# Reading a nanobody interface on a RelE/ParE toxin

The starting design is a nanobody that sits against a helical surface of a type II toxin-antitoxin system RelE/ParE family toxin from Bacteroidales. All structures and binding effects here come from calculation, not experiment.

Target sequence: MKRYEVIITENAQQDLRDLSNTIIFEYKSPITAIRYLRGIYDEFRWLQSNAESLKIQTSKSFAKFGFNTRRINYKKMAIIYCVVANIVYIKRVIPAGTINVIK

Starting nanobody, numbered sequentially along the chain: EVQLVESGGGLVQAGGSLRLSCAASGSISDAFYVGWYRQAPGKQRVVVASILMGGIIIYSNSVKGRFTISRDNAKNTVYLQMNSLKPEDTAVYYCWLYFGDDSGYWGQGTQVTVSS

Predicted structure:
């Protein structure tokens, strides 16, 4: 079974901080923020063995994320990643509804 | 199961600095969340600074650039370095740790008073 190393890019790290900031300060629920992060990190762990099980996105809205990007969802968030050799690069973690409107 | 004791509070003039410590009676290595909250007189307890899993660090807008949260897992201690203090920072400061099982653990608080 192929194994992948998962690397969280700086843009994805900032996305995780933004998500956490919103939940903690706007929704006043650090427990909810922790649950969201645990679920997102579980998806990262799933990618360690399954990263190429999901298809490459061909939609024009994904071109801004780079070549050969793939998508997995967790709740309202889209995890956008690519695979280079045996490495998964987590490119973005953004609300799924914002994919068409972000730059 | 885990007891938290805050220290380092006191009276300081505006522009000054304080360093708060939150000493835990047990390991903090597995905490999903460590954070500092504050409660000003007549106000609700609000979050000031947090370290979440994955090393994600969050600050309230009112303290960004002035306060720094850190942790020392070997000493089971969480810190809050507070610089450029303002009278608006006057509050009781509490640490809170969450291990994912229940409502988490609070300390008893330490008073910070910033005079103008």
């Amino acid at each position: 079974m192929k194994r992948y190393e998962v690397i969280i890019t700086e843009n994805a790290q900032q996305d995780l901080r933004d998500l956490s900031n919103t939940i903690i300060f706007e929704y006043k629920s650090p427990i909810t923020a922790i649950r969201y992060l645990r679920g997102i990190y579980d998806e990262f762990r799933w990618l360690q063995s399954n990263a190429e099980s999901l298809k490459i996105q061909t939609s024009k809205s994904f071109a801004k994320f780079g070549f050969n990007t793939r998508r997995i969802n967790y709740k309202k968030m889209a995890i956008i990643y690519c695979v280079v050799a045996n490495i998964v690069y987590i490119k973005r973690v953004i609300p799924a509804g914002t994919i068409n409107v972000i730059k | 199961e885990v007891q938290l004791v805050e220290s380092g509070g006191g009276l300081v003039q505006a522009g000054g600095s304080l360093r708060l410590s939150c000493a835990a009676s047990g390991s903090i290595s597995d905490a999903f969340y460590v954070g500092w909250y504050r409660q000003a007189p007549g106000k609700q307890r609000v979050v000031v600074a947090s370290i979440l899993m994955g090393g994600i660090i969050i600050y309230s807008n009112s303290v960004k650039g002035r306060f720094t949260i850190s942790r020392d897992n070997a000493k089971n201690t969480v810190y809050l370095q507070m610089n450029s203090l303002k009278p608006e920072d006057t509050a009781v400061y509490y640490c809170w740790l969450y291990f994912g099982d229940d409502s988490g653990y609070w300390g008893q608080g330490t008073q910070v008073t910033v005079s103008s």

The binder's CDR1 (F32, Y33) and CDR3 (W96, Y98) cover target P30, I31, I34 and R38. Its CDR2 (L52, M53, I56, I58) stretches from target L16 and R17 to F25, L37 and Y41, while its framework residues V47 and S60 also meet target F25. Each variant mutates the working design, the best binder so far, and is compared with it.

## L to W at position 52

In CDR2, L52 rests on target I24 and L37. What does tryptophan do here?

Prediction: Binding is expected to be much weaker. No reliable pose emerges, perhaps because the double ring is too bulky.

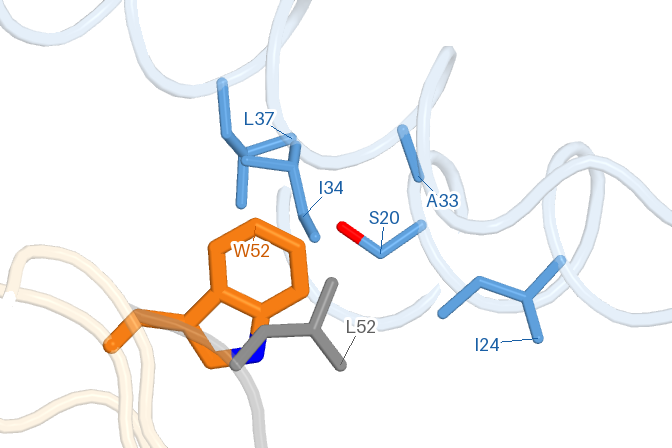
L to W at position 52 near target I24 and L37, with the old side chain gray, the new one orange and target residues blue. Throughout, dashed lines are the polar contacts of just the one model drawn; the text counts only contacts that most of the models share.

## Y to S at position 33, I to Q at position 58

Y33 touches target P30 and I34; I58 touches target R17, S20, N21 and F25. How do polar replacements fare?

Prediction: The modelled interaction gets far weaker, with no dependable pose. Either mutation could cost nonpolar packing.

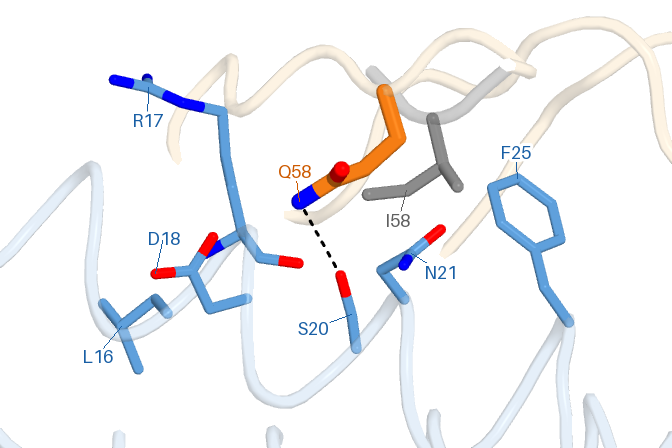
I to Q at position 58 near target R17, S20, N21 and F25.

## I to Y at position 56, Y to E at position 59

Within CDR2, I56 lies against target L16, R17 and L37, while Y59 grazes target N21 and F25. What follows from changing both?

Prediction: The pair is expected to hurt greatly. The pose is uncertain, and neither mutation can be singled out.

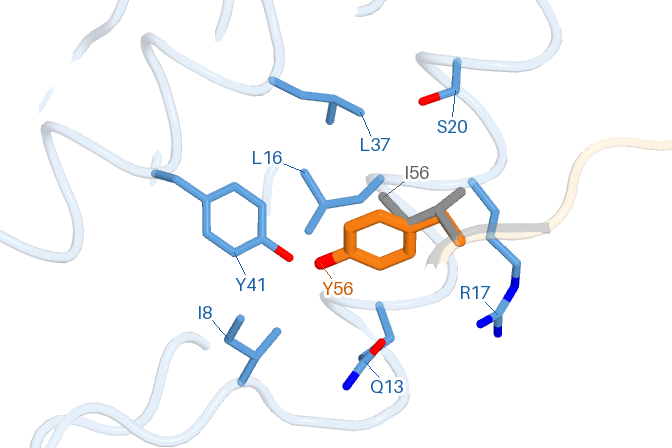
I to Y at position 56, overlaid on the earlier pose, near target L16, R17 and L37.

## G to I at position 55

G55 in CDR2 makes no consistent target contact. What does adding a side chain do?

Prediction: The modelled interaction gets stronger, and the mutation is carried forward. I55 reaches target Y41, probably burying extra nonpolar surface, although binder I56 leaves target L16.

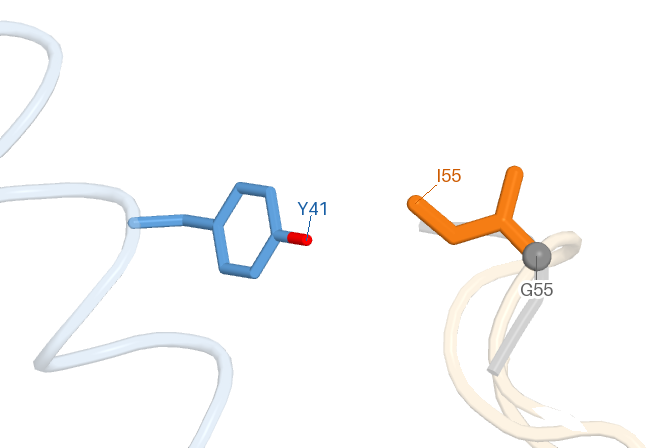
G to I at position 55 beside target Y41.

## I to N at position 58

I58 contacts target R17, S20, N21 and F25. How does a similarly sized amide compare?

Prediction: Predicted binding is much weaker, and the pose is unreliable. Despite its polar neighbors, this spot seems to need nonpolar surface.

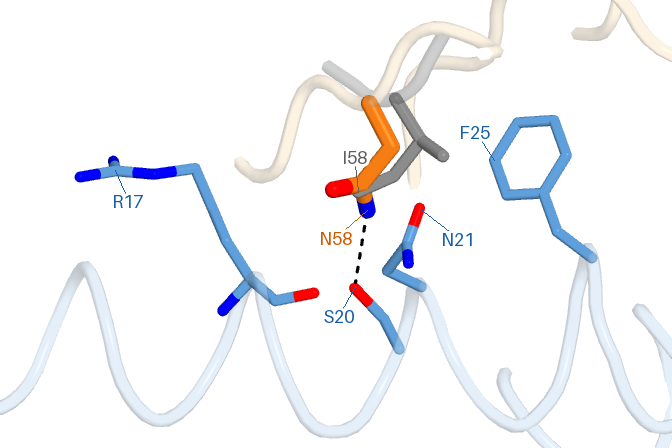
I to N at position 58 near target R17, S20, N21 and F25.

## Y to I at position 33

Y33 lies on target P30 and I34. What happens with a branched hydrocarbon instead?

Prediction: This is expected to be a far weaker binder. I33 keeps both partners, but binder I58 loses target S20 and binder W96 loses target I31. Tyrosine may help seat the wider interface.

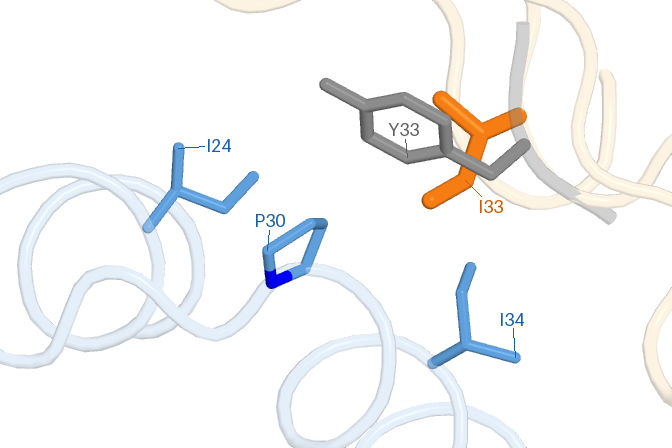
Y to I at position 33 near target I24, P30 and I34.

## Y to R at position 59

Y59 only brushes target N21 and F25. What is the effect of arginine?

Prediction: The mutation is expected to hurt badly. No convincing pose is found, which such light original contacts do not explain.

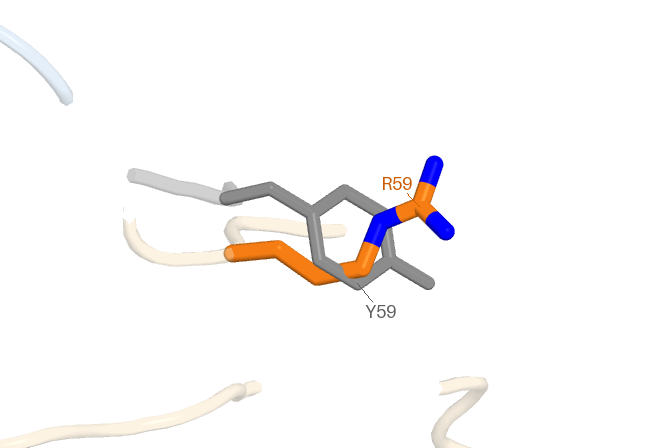
Y to R at position 59, with no target residue close enough to draw.

## F to K at position 32, Y to L at position 98

F32 meets target I34 and R38; Y98 meets target I31 and I34. How does replacing both rings turn out?

Prediction: Predicted binding is weaker. K32 keeps target I34 but brings positive charge near target R38, and L98 retains only target I31. Repulsion and reduced packing may both contribute.

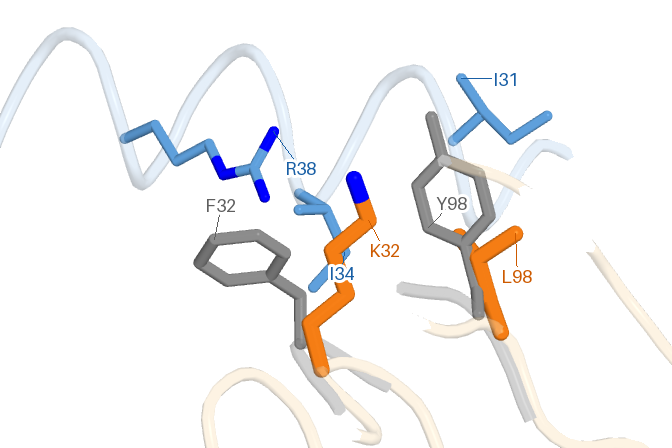
F to K at position 32 and Y to L at position 98 near target I31, I34 and R38.

## Y to P at position 33

Y33 covers target P30 and I34. What does proline do?

Prediction: The modelled interaction gets much weaker, without a trustworthy pose. Proline removes the aromatic surface and may distort CDR1.

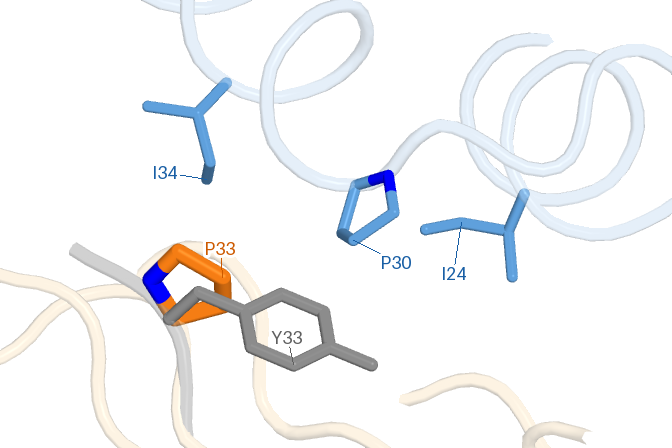
Y to P at position 33, overlaid on the earlier pose, near target P30 and I34.

## F to Q at position 32, I to M at position 56

F32 touches target I34 and R38, and I56 now touches target R17 and L37. How do two flexible side chains compare?

Prediction: A far weaker binder is expected. Q32 hydrogen-bonds to target R38 and M56 adds target L16, while binder V47 loses target I24. The additions may not repay the loss of more rigid side chains.

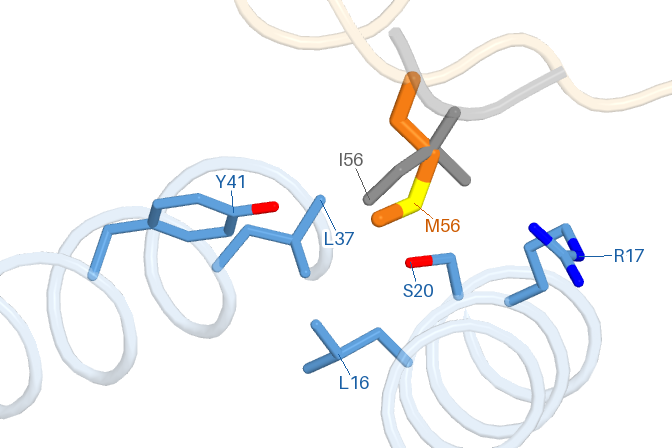
I to M at position 56 near target L16, R17 and L37.

## I to P at position 56, I to T at position 58

These isoleucines share target R17, with I56 also on target L37 and I58 on target S20, N21 and F25. What happens when both change?

Prediction: Predicted binding is far weaker, and no pose is dependable. Lost packing or a strained CDR2 backbone could be responsible.

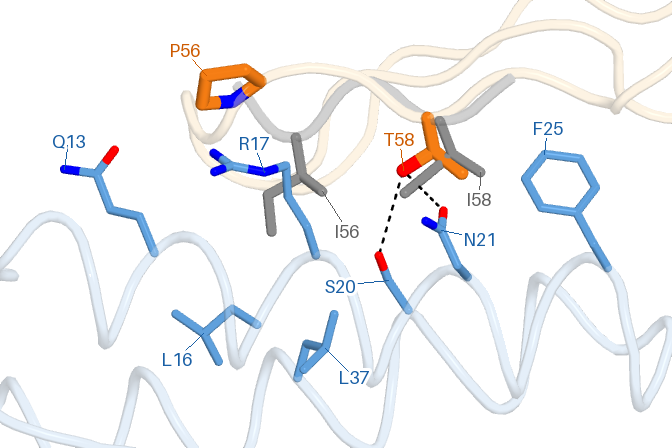
I to P at position 56 and I to T at position 58 near target L16, R17 and F25.

## L to F at position 52, G to L at position 100

L52 now contacts target I34 and L37, while G100 in CDR3 skims target R38. What does enlarging both do?

Prediction: The pair is expected to help, and both join the working design. F52 spans target S20, I24, A33, I34 and L37. L100 lies against target R38 and Y41, its backbone hydrogen-bonding to that arginine. Fuller packing probably helps, though the credit cannot be divided.

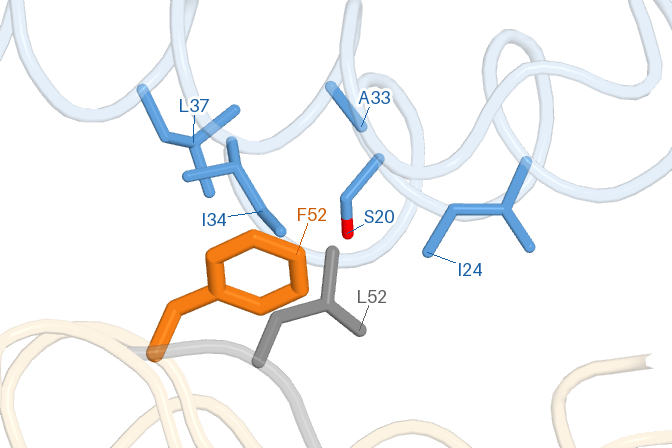
L to F at position 52 among target S20, I24, A33, I34 and L37.

## I to T at position 55, Y to N at position 59

I55 now sits on target I8 and Q13; Y59 grazes target N21 and F25. How do smaller polar residues fare?

Prediction: The modelled interaction gets much weaker. Neither new residue holds a steady contact, and binder F52 loses target I24, A33 and I34, suggesting that CDR2 shifts.

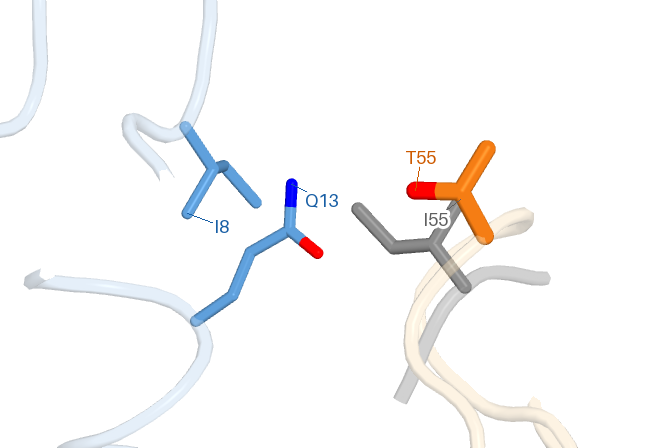
I to T at position 55 near target I8 and Q13.

## F to W at position 32, I to Y at position 58

F32 contacts target I34, L37, R38 and Y41; I58 contacts target R17, S20, N21 and F25. What do larger aromatics bring?

Prediction: Predicted binding is about the same, so the working design stays. W32 keeps the same partners. Y58 trades target R17 and F25 for I24 and a hydrogen bond to N21, so gains and losses may cancel.

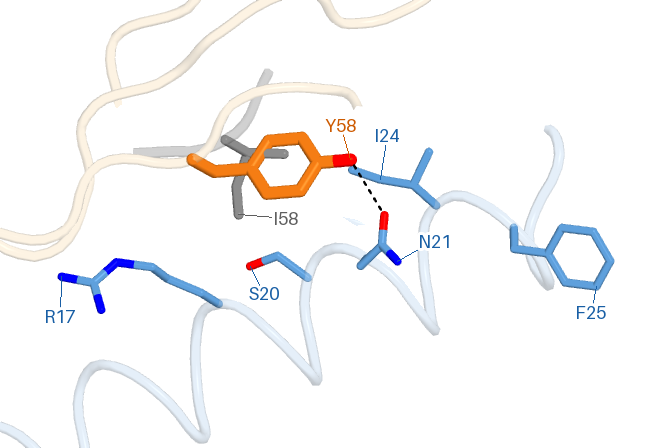
I to Y at position 58 near target S20, N21, I24 and F25.

## F to V at position 52, D to Y at position 102

F52 reaches target S20, I24, A33, I34 and L37, and D102 in CDR3 forms a salt bridge with target R38. How does this pair fare?

Prediction: The variant is expected to be a weaker binder. V52 keeps only target L37, and Y102 touches target R38 without pairing charges. Either loss could matter.

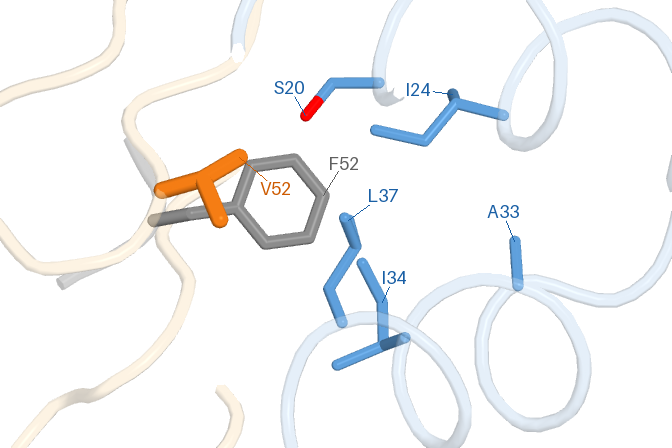
F to V at position 52 near target I24, I34 and L37.

## Y to W at position 33

Y33 now rests on target I34. What does a bigger ring do?

Prediction: Tryptophan is expected to hurt greatly. It adds target I24, while binder I58 loses target N21. These contacts hardly explain the drop, though the site may demand tyrosine's shape.

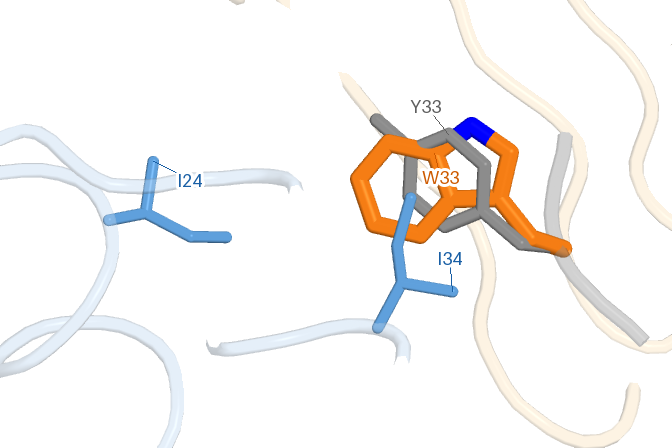
Y to W at position 33 near target I24 and I34.

## I to Y at position 56, I to V at position 57

In CDR2, I56 touches target Q13, L16 and R17, while I57 brushes target R17. What follows from these mutations?

Prediction: Predicted binding is much weaker. V57 stays peripheral and Y56 hydrogen-bonds to target S20, but binder M53 loses target L37 and F44. The ring may displace neighboring packing.

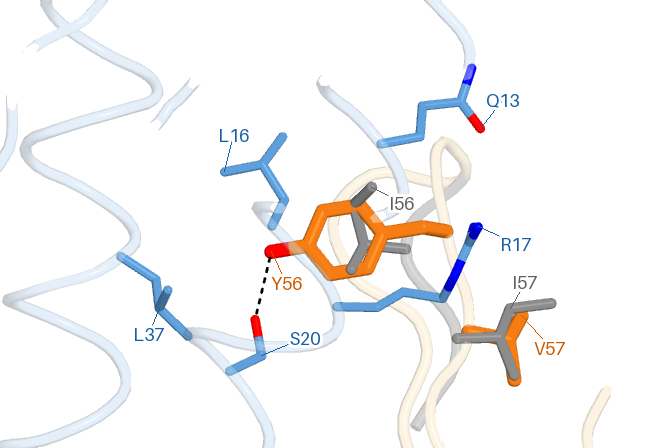
I to Y at position 56 and I to V at position 57 near target L16, R17 and S20.

## A to V at position 31, W to L at position 96

A31 in CDR1 has no steady target contact, and W96 in CDR3 lies on target I34. What is their combined effect?

Prediction: The modelled interaction gets stronger, and both mutations are kept. V31 stays clear of the target, L96 only grazes target I31 and I34, and binder V47 regains target I24. The contacts offer no clear explanation.

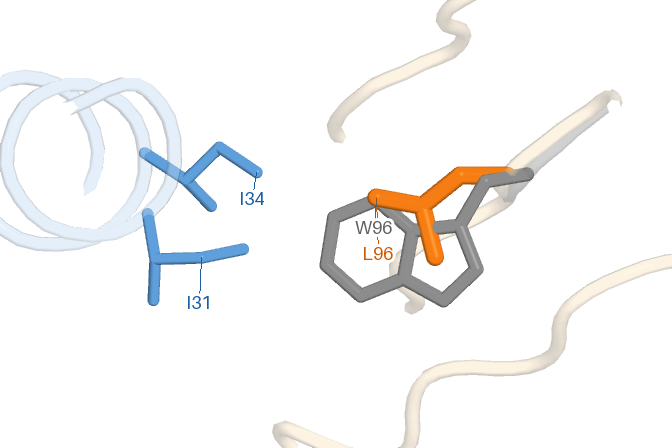
W to L at position 96 near target I31 and I34.

## F to L at position 52, Y to V at position 59

F52 covers target I24, A33, I34 and L37; Y59 skims target N21 and F25. How do smaller nonpolar residues compare?

Prediction: Little change in binding is expected, and the working design stands. L52 keeps only target L37 and V59 makes no steady contact. A new backbone hydrogen bond from binder I57 to target R17, plus closer packing by binder L96, may compensate.

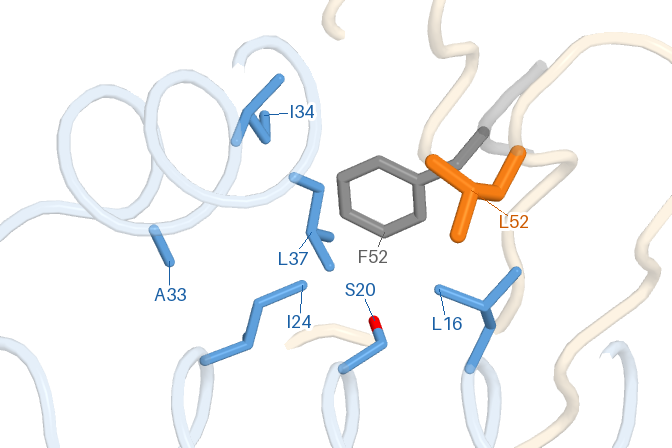
F to L at position 52 near target I24, I34 and L37.

## The final design

The best design carries V31, F52, I55, L96 and L100. It has a confidently modelled interface and is expected to be a far stronger binder than the start.

Final sequence: EVQLVESGGGLVQAGGSLRLSCAASGSISDVFYVGWYRQAPGKQRVVVASIFMGIIIIYSNSVKGRFTISRDNAKNTVYLQMNSLKPEDTAVYYCLLYFLDDSGYWGQGTQVTVSS

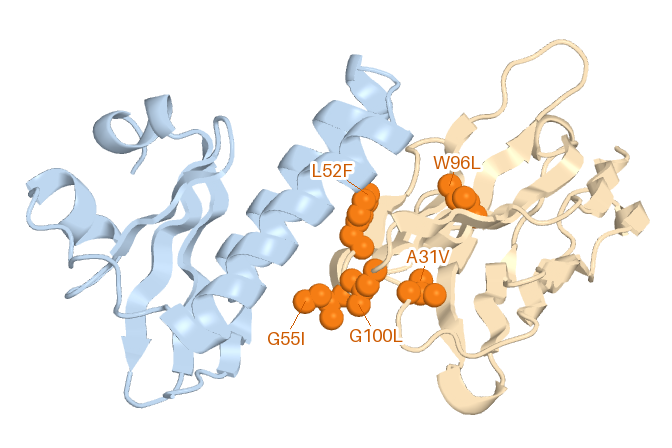
The final complex, with the target pale blue, the binder pale orange and side chains that differ from the start as orange spheres.

## What this target wants

The predictions favor broad nonpolar coverage of the target's helices. Binder F32, Y33, F52 and Y98 gather around target I34, and binder M53 reaches target L16, L37, Y41 and F44. Isoleucines at binder positions 55, 56 and 58 extend that coverage from target I8 to F25. At target R38, the favored design offers a salt bridge from D102 and a backbone hydrogen bond from L100.

The models prefer tyrosine at binder position 33, isoleucine at 56, and phenylalanine or leucine at 52. Positions 32 and 58 accept larger aromatics when changed together, and leucine at 96 is favored alongside valine at 31.

The predictions argue against tryptophan at 33 or 52, small polar residues at 58, arginine at 59 and, less certainly, positive charge beside target R38. A new hydrogen bond does not guarantee stronger predicted binding, especially when surrounding packing is lost.